User: The target is bacterial 3-oxoadipate enol-lactonase 2.

Target sequence: MFYNAKEQLLEIQGMQMNYITFGKGTKPLILIQGLSTRSIKGAAFSLAYMYRIFAKDYKIYMFDRREDISDNITVRDLAADIAMAMDTLMITNADVFGVSQGGMIAQYLAIDRPDLVNQLVLAVTLSKNNETVERTVNDWIQITEQNNMKKLITDMAEKMYSDIYVKRYKPFMSLLTVFQKPKNVPKFIVLAKACLSCKAYDELDRIQCPVFVIGGMQDKVVSGSASLEISKKLGCEIFMYDNLGHATYEEAKDFNQRVYNFLQHK

Starting nanobody, numbered sequentially: QVQLVESGGGLVQPGRSLRLSCAASGYTFSDGDTAWYRQAPGKQRELVASIYPSGNTYYADSVKGRFTISRDNGKNTVYLQMNSLKPEDTAVYYCNVGSPKYWGQGTQVTVSS

Here is the predicted structure of the unmutated complex.
Amino acid sequence: MFYNAKEQLLEIQGMQMNYITFGKGTKPLILIQGLSTRSIKGAAFSLAYMYRIFAKDYKIYMFDRREDISDNITVRDLAADIAMAMDTLMITNADVFGVSQGGMIAQYLAIDRPDLVNQLVLAVTLSKNNETVERTVNDWIQITEQNNMKKLITDMAEKMYSDIYVKRYKPFMSLLTVFQKPKNVPKFIVLAKACLSCKAYDELDRIQCPVFVIGGMQDKVVSGSASLEISKKLGCEIFMYDNLGHATYEEAKDFNQRVYNFLQHK
Amino acid sequence: QVQLVESGGGLVQPGRSLRLSCAASGYTFSDGDTAWYRQAPGKQRELVASIYPSGNTYYADSVKGRFTISRDNGKNTVYLQMNSLKPEDTAVYYCNVGSPKYWGQGTQVTVSS
């Protein structure tokens, strides 16, 4: 209905994975979201609206993480799941757009399966562990283990969004906590730990496709320097928002237009 | 070209063990997930075990605690250690790379008195 948005379940023997498709185009675009407190189930229309600029040129696929998840799963393992999903759906040579943890996954997808990836967008992400992500993610894990969901959602908002954005919505934090707190706490903790597993930096030279790096200089989750590090290693195009942080993909009005312009130029 | 070659099958008595091996040429097992499947006569092929690039593993309920999948990156080989074998484990066992999808030709395991 809305941008032809559909929620579907992929069943491969031993794996179940929810995904959303939308858009009226013929080219495949794989969107890989970052660490989430929630499954993508029930979010098809809001996600289709957020990424609507792509809907005329692409058929967009947004894959959730697999339902049954191992305690020690890494972002490289998660990339293997995406590759299996793409093969099962007969998707090859797709444009891939990964955000945060999804950017870590997208790097490994392009490293391990270059035939599946035509162009790569790496948003607010990193290629290797650093002190910023380690501190921030370990703090979120500890708060979650203490079952302090208001503190968790508040800290995530303060680390991810600009001060102006946080100030605007601060009076509503109790209500936002109800809607955004993790429903599956053990799975959230496992996926949060996977953010600390990325070791793609030394293998980035295996990426064969054009890459666009985009991020925020004020990023308190993965650090703005992580984007600069990826771009320097690859010698690829980069854009950095001077006054925005980790949530620049939501706050910057021209973010999706910049991504679209990169994807359509090539 | 990718080739997967299984070995180590055979005829064994119930309660005994076998170790299957899968060697690859043209593919590096640490780059993706690898699995063992089996197909008994008249049955559909079913997943037995899988191993991720990290070494994380998954098992079918029917083999949990009895079978162990492992990988030796130095030899580029994946193994299936099958302990406490039962007649119900009789099947052709296939090595599989999940993505891109590749299959070996299979190795017969027969568990019989």

Model: All structures and binding effects here are computed, not measured.

User: The first candidate changes the binder's CDR3 with Pro100Ala. The proline rests against target Arg113. What happens?

Model: Predicted affinity is much lower, and no reliable binding pose emerges. Proline restricts the backbone, so it may hold this loop in shape.

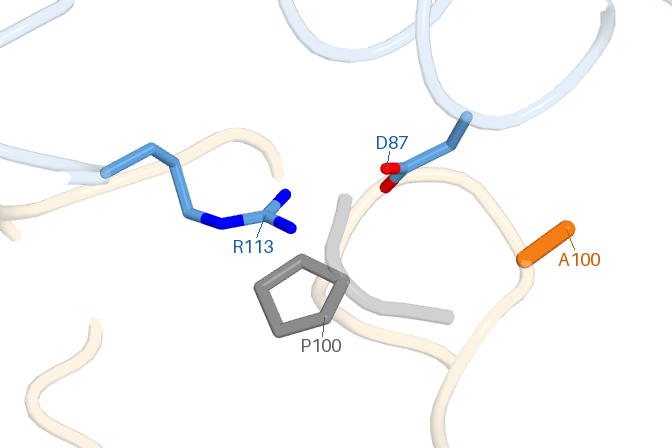
Pro100Ala overlaid on the earlier pose near Asp87 and Arg113, with the old side chain gray, the new one orange and target residues blue. Here and below, any dashes link polar atoms that lie close in one sampled model; only those that persist from model to model count as bonds in the text.

User: What about Ser30Asp, Tyr52Arg, Gly98Asp and Ser99Val together? Tyr52, in CDR2, hydrogen-bonds to target Arg66 and Asp81, and Ser99 to target Ala83, Asp87 and Arg113. The others make only glancing contact.

Model: The set is computed to be strongly unfavorable, leaving the pose uncertain. Losing those hydrogen bonds could explain it, but no single change can be blamed.

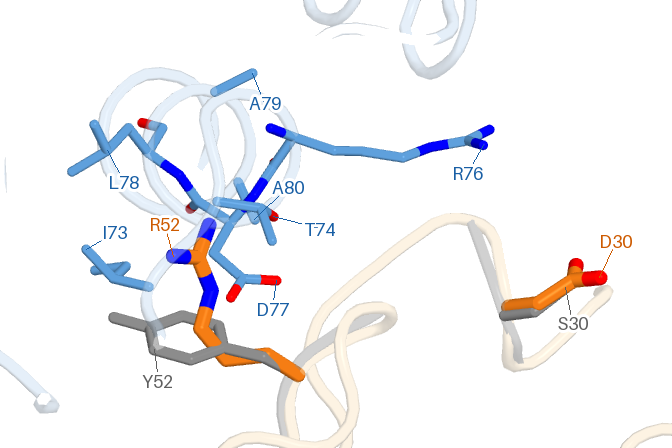
Tyr52Arg and Ser30Asp overlaid on the earlier pose near target Ile73, Arg76 and Asp77.

User: And Ser54Thr in CDR2? The serine hydrogen-bonds to target Asp77 through both backbone and side chain.

Model: Predicted binding is sharply reduced, with no dependable pose. Threonine keeps the hydroxyl, but its extra methyl may fit poorly in this version of the loop.

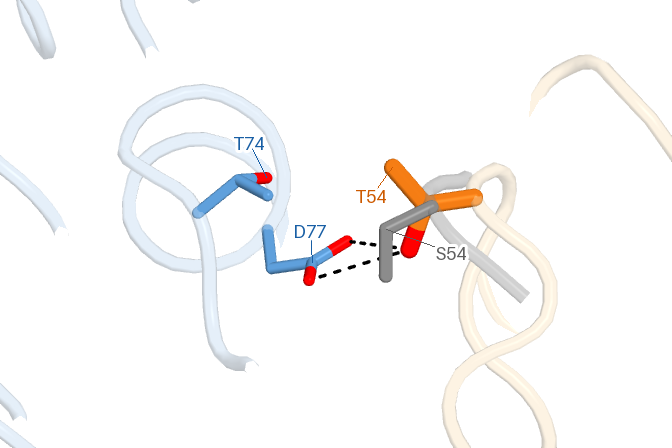
Ser54Thr beside target Thr74 and Asp77.

User: How does Pro100Thr fare, replacing the ring that lies against target Arg113?

Model: It is predicted to be very damaging, and the binder finds no convincing placement. Neither alanine nor threonine substitutes, which suggests the ring itself matters.

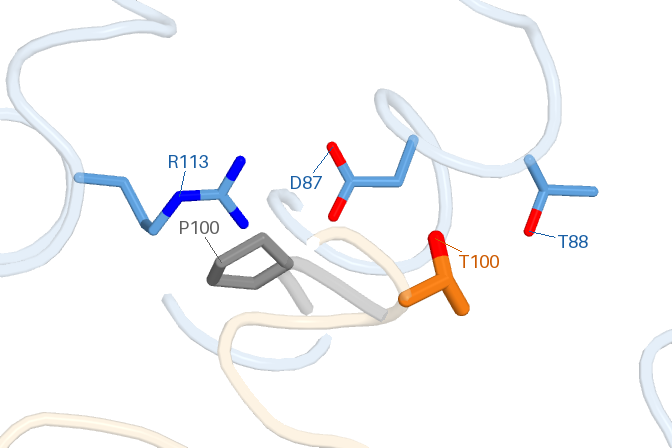
Pro100Thr near target Asp87, Thr88 and Arg113.

User: Next come Tyr52Asp, Pro53Arg, Gly98Arg and Ser99Gly. Tyr52 and Ser99 make the hydrogen bonds described earlier, Pro53 sits against target Arg76, Asp77 and Ala80, and Gly98 grazes target Met84 and Asp87.

Model: Predicted affinity is far lower, and the pose is unresolved. Aspartate at 52 might be repelled by target Asp77 and Asp81, though the changes cannot be separated.

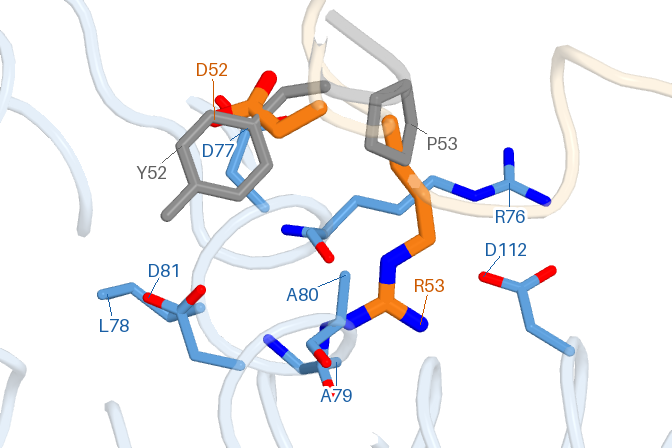
Pro53Arg and Tyr52Asp overlaid on the earlier pose near target Arg76, Asp77 and Asp81.

User: Consider Asp31Thr, Asp33Asn, Ser54Thr and Thr57Ala. In CDR1, Asp31 forms salt bridges with target Arg76 and Arg206 but lies near target Asp112, while Asp33 touches target Met84. Ser54 bonds to target Asp77, and Thr57 has no lasting contact.

Model: This combination is computed to be favorable and becomes the baseline. Thr31 gives up the salt bridges, Asn33 still touches Met84, Thr54 bonds to and rests on Asp77, and Ala57 brushes target Ser70. Binder Ala35 and Tyr37 gain contacts with target Gln13, while Pro53 loses its packing.

Shedding negative charge near an acidic surface may help, though no change can be credited individually. Ser54Thr is unfavorable alone, so its effect appears to depend on its companions.

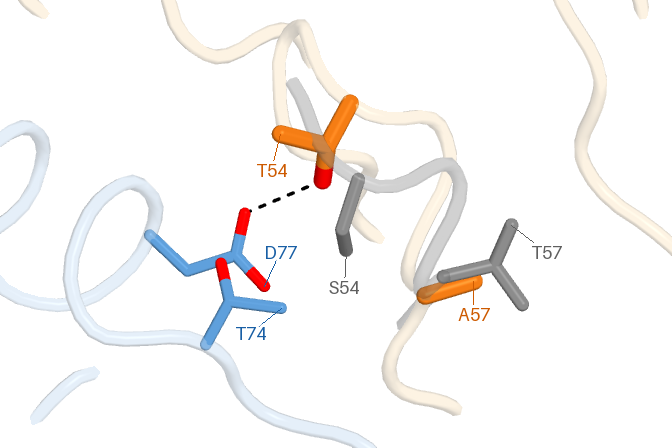
Ser54Thr and Thr57Ala with target Thr74 and Asp77.

User: What does Gly98His do? This CDR3 glycine now skims target Ile12, Gln13 and Met84.

Model: It is predicted to be tolerated, with no clear gain, so the baseline stays. Histidine leans on Ile12 and Met84 and hydrogen-bonds to target Thr88. Binder Tyr52 and Tyr58 lose some contacts, perhaps cancelling the benefit.

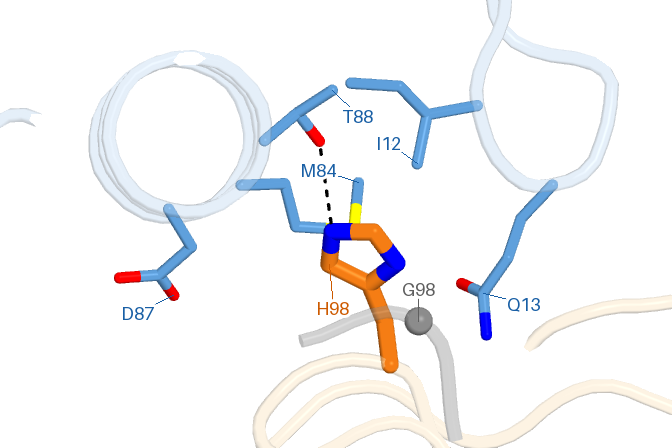
Gly98His among target Ile12, Gln13, Met84 and Thr88.

User: And Thr34Met in CDR1, where threonine only grazes target Gln13?

Model: Predicted affinity is higher, and Met34 joins the baseline. It too only grazes Gln13, but binder Thr31 now meets target Asp112, and Pro100 reaches target Ile12 and Thr88. Binder Asn96 loses a backbone bond to Gln13. The benefit is probably indirect, perhaps through loop positioning.

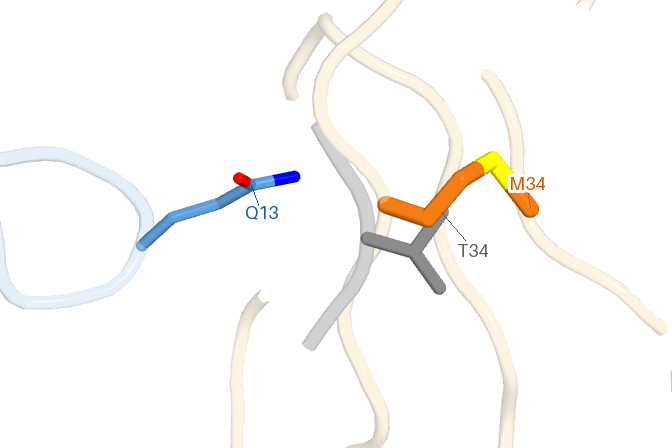
Thr34Met near target Gln13.

User: Binder Ser50, in CDR2, also lightly touches target Gln13. What comes of Ser50Ile?

Model: The change is computed to be highly unfavorable, and no credible pose results. A branched, nonpolar side chain may crowd this polar spot.

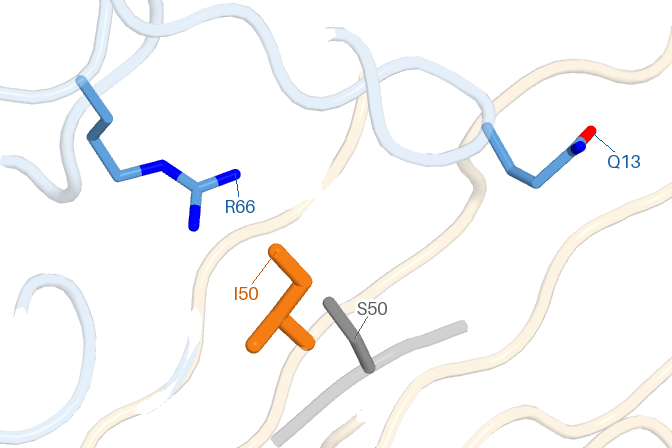
Ser50Ile near target Gln13 and Arg66.

User: What if that serine beside target Gln13 changes by Ser50Asp?

Model: Predicted binding is greatly reduced. Aspartate forms a salt bridge with target Arg66, but binder Thr31, Ala35 and Pro100 lose packing contacts. Together with isoleucine, this suggests the site needs something small and neutral.

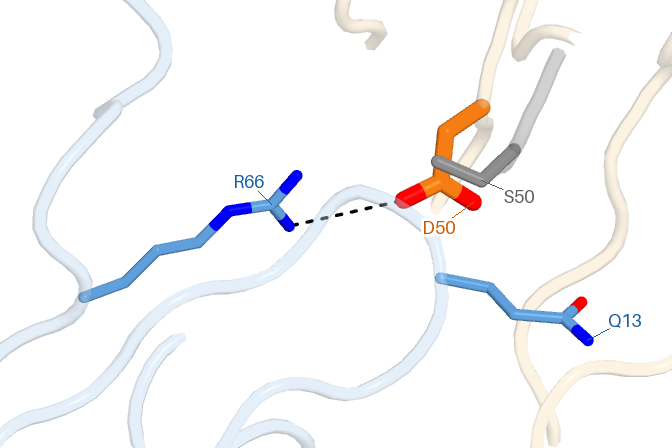
Ser50Asp with target Gln13 and Arg66.

User: How about Tyr27Phe in CDR1? The tyrosine makes faint contact with target Arg113.

Model: This is predicted to be advantageous and is carried forward. Phe27 has no persistent target contact. Binder Asn33 gains a backbone hydrogen bond to target Gln13, and Ser99 engages target Met84 and Asp87, while Tyr37 and Pro100 lose packing. Removing the hydroxyl may let the loops settle differently.

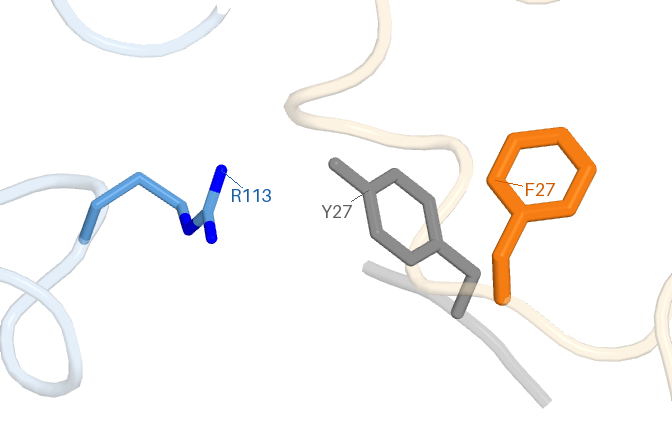
Tyr27Phe near target Arg113.

User: Binder Pro53 now just brushes target Ala80. What does Pro53Leu do?

Model: Predicted affinity is lower. Leucine only skims target Arg76 and Asp112, while binder Asn33 loses hold of target Gln13 and Met84, and Tyr52 of target Ile73. Proline probably helps shape CDR2.

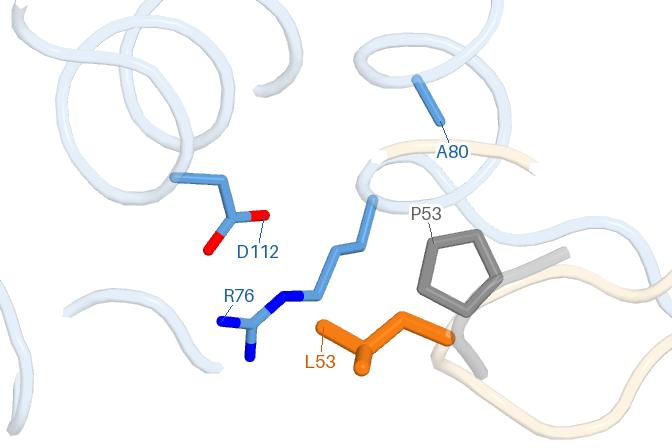
Pro53Leu near target Arg76, Ala80 and Asp112.

User: Take Asn33Arg, Asn56Trp, Tyr58Asn and Gly98Tyr together. Asn33 contacts target Gln13 and Met84, and Asn56 hydrogen-bonds to target Asn72 and Asp77. Tyr58 lies along the target's Arg66 to Ser70 loop, and Gly98 is loosely near target Ile12 and Thr88.

Model: The group is predicted to be severely damaging, with no trustworthy pose. Disrupted CDR2 hydrogen bonds and added bulk are both plausible causes.

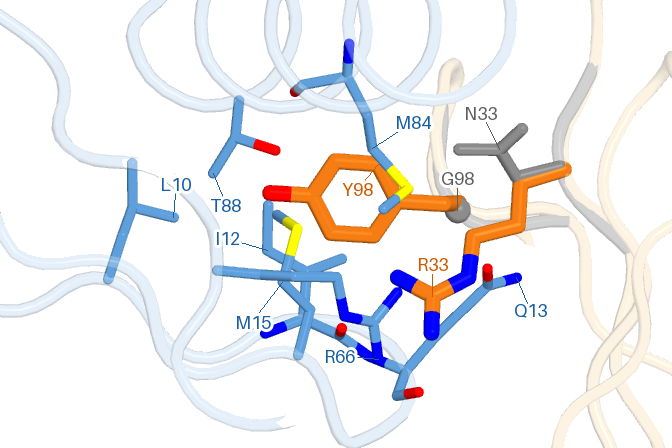
Asn33Arg and Gly98Tyr overlaid on the earlier pose near target Ile12, Gln13, Met84 and Thr88.

User: What about Thr31His, Met34His, Tyr58Trp and Ser99Trp? Thr31 touches target Asp112, and Met34 grazes target Gln13. Tyr58 hydrogen-bonds to target Arg66, Asp68 and Ser70, and Ser99 to target Asp87.

Model: Predicted binding is reduced. Both histidines make only light contact. Trp58 touches target Met15 and bonds to Asp68 but loses Arg66 and Ser70. Trp99 rests on target Asp87 and Thr88 without a hydrogen bond. The missing hydroxyls may matter, though neither change is isolated.

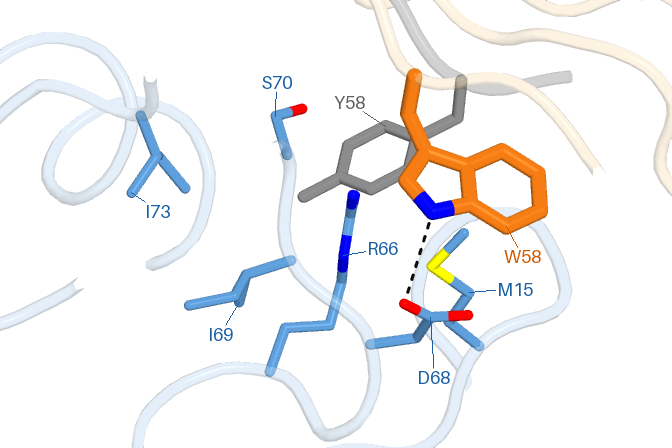
Tyr58Trp with target Met15, Arg66, Asp68 and Ser70.

User: And Tyr52Trp alone? The tyrosine hydrogen-bonds to target Arg66 and Asp81 and lies against target Ile73, Asp77 and Ala80.

Model: Predicted affinity is substantially lower. Tryptophan packs broadly and still bonds to Asp81, but loses the Arg66 hydrogen bond. Binder Tyr58 also loses its bonds to the backbone of target Asp68 and Ser70, so the larger ring may displace it.

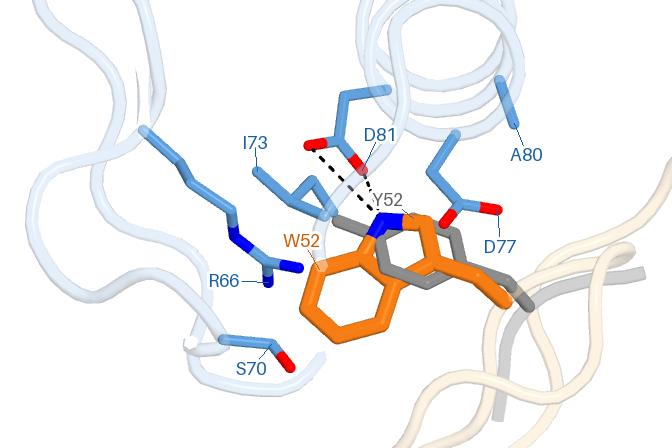
Tyr52Trp among target Arg66, Ile73, Asp77 and Asp81.

User: Which design comes out best, and what does this target want?

Model: The best carries Tyr27Phe, Asp31Thr, Asp33Asn, Thr34Met, Ser54Thr and Thr57Ala. Its predicted binding is greatly improved over the start, and its interface is modelled with confidence.

Final sequence: QVQLVESGGGLVQPGRSLRLSCAASGFTFSTGNMAWYRQAPGKQRELVASIYPTGNAYYADSVKGRFTISRDNGKNTVYLQMNSLKPEDTAVYYCNVGSPKYWGQGTQVTVSS

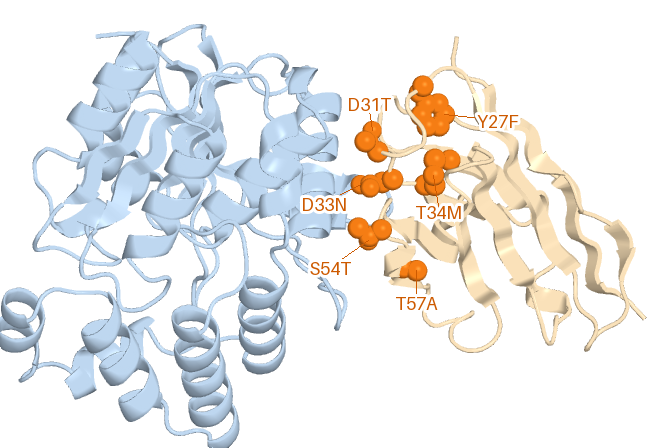
The final complex, with the target pale blue, the binder pale orange and changed side chains as orange spheres.

The predictions favor a CDR2 that combines aromatic packing with hydrogen bonding: Tyr52 bridging target Arg66 and Asp81, and Tyr58 lying along the target's Arg66 to Ser70 loop. Small polar side chains suit the target's acidic residues, with binder Thr54 and Asn56 at Asp77, and Ser99 at Asp87. Binder Asn33, Ala35, Tyr37, Leu47 and Asn96 surround target Gln13.

They also favor nonpolar Phe27 and Met34, probably as loop supports, and neutral residues at binder positions 31 and 33, though those come only as part of a group. They argue against replacing binder Pro53 or Pro100, enlarging Tyr52, or putting bulk or negative charge at position 50, even for a new salt bridge.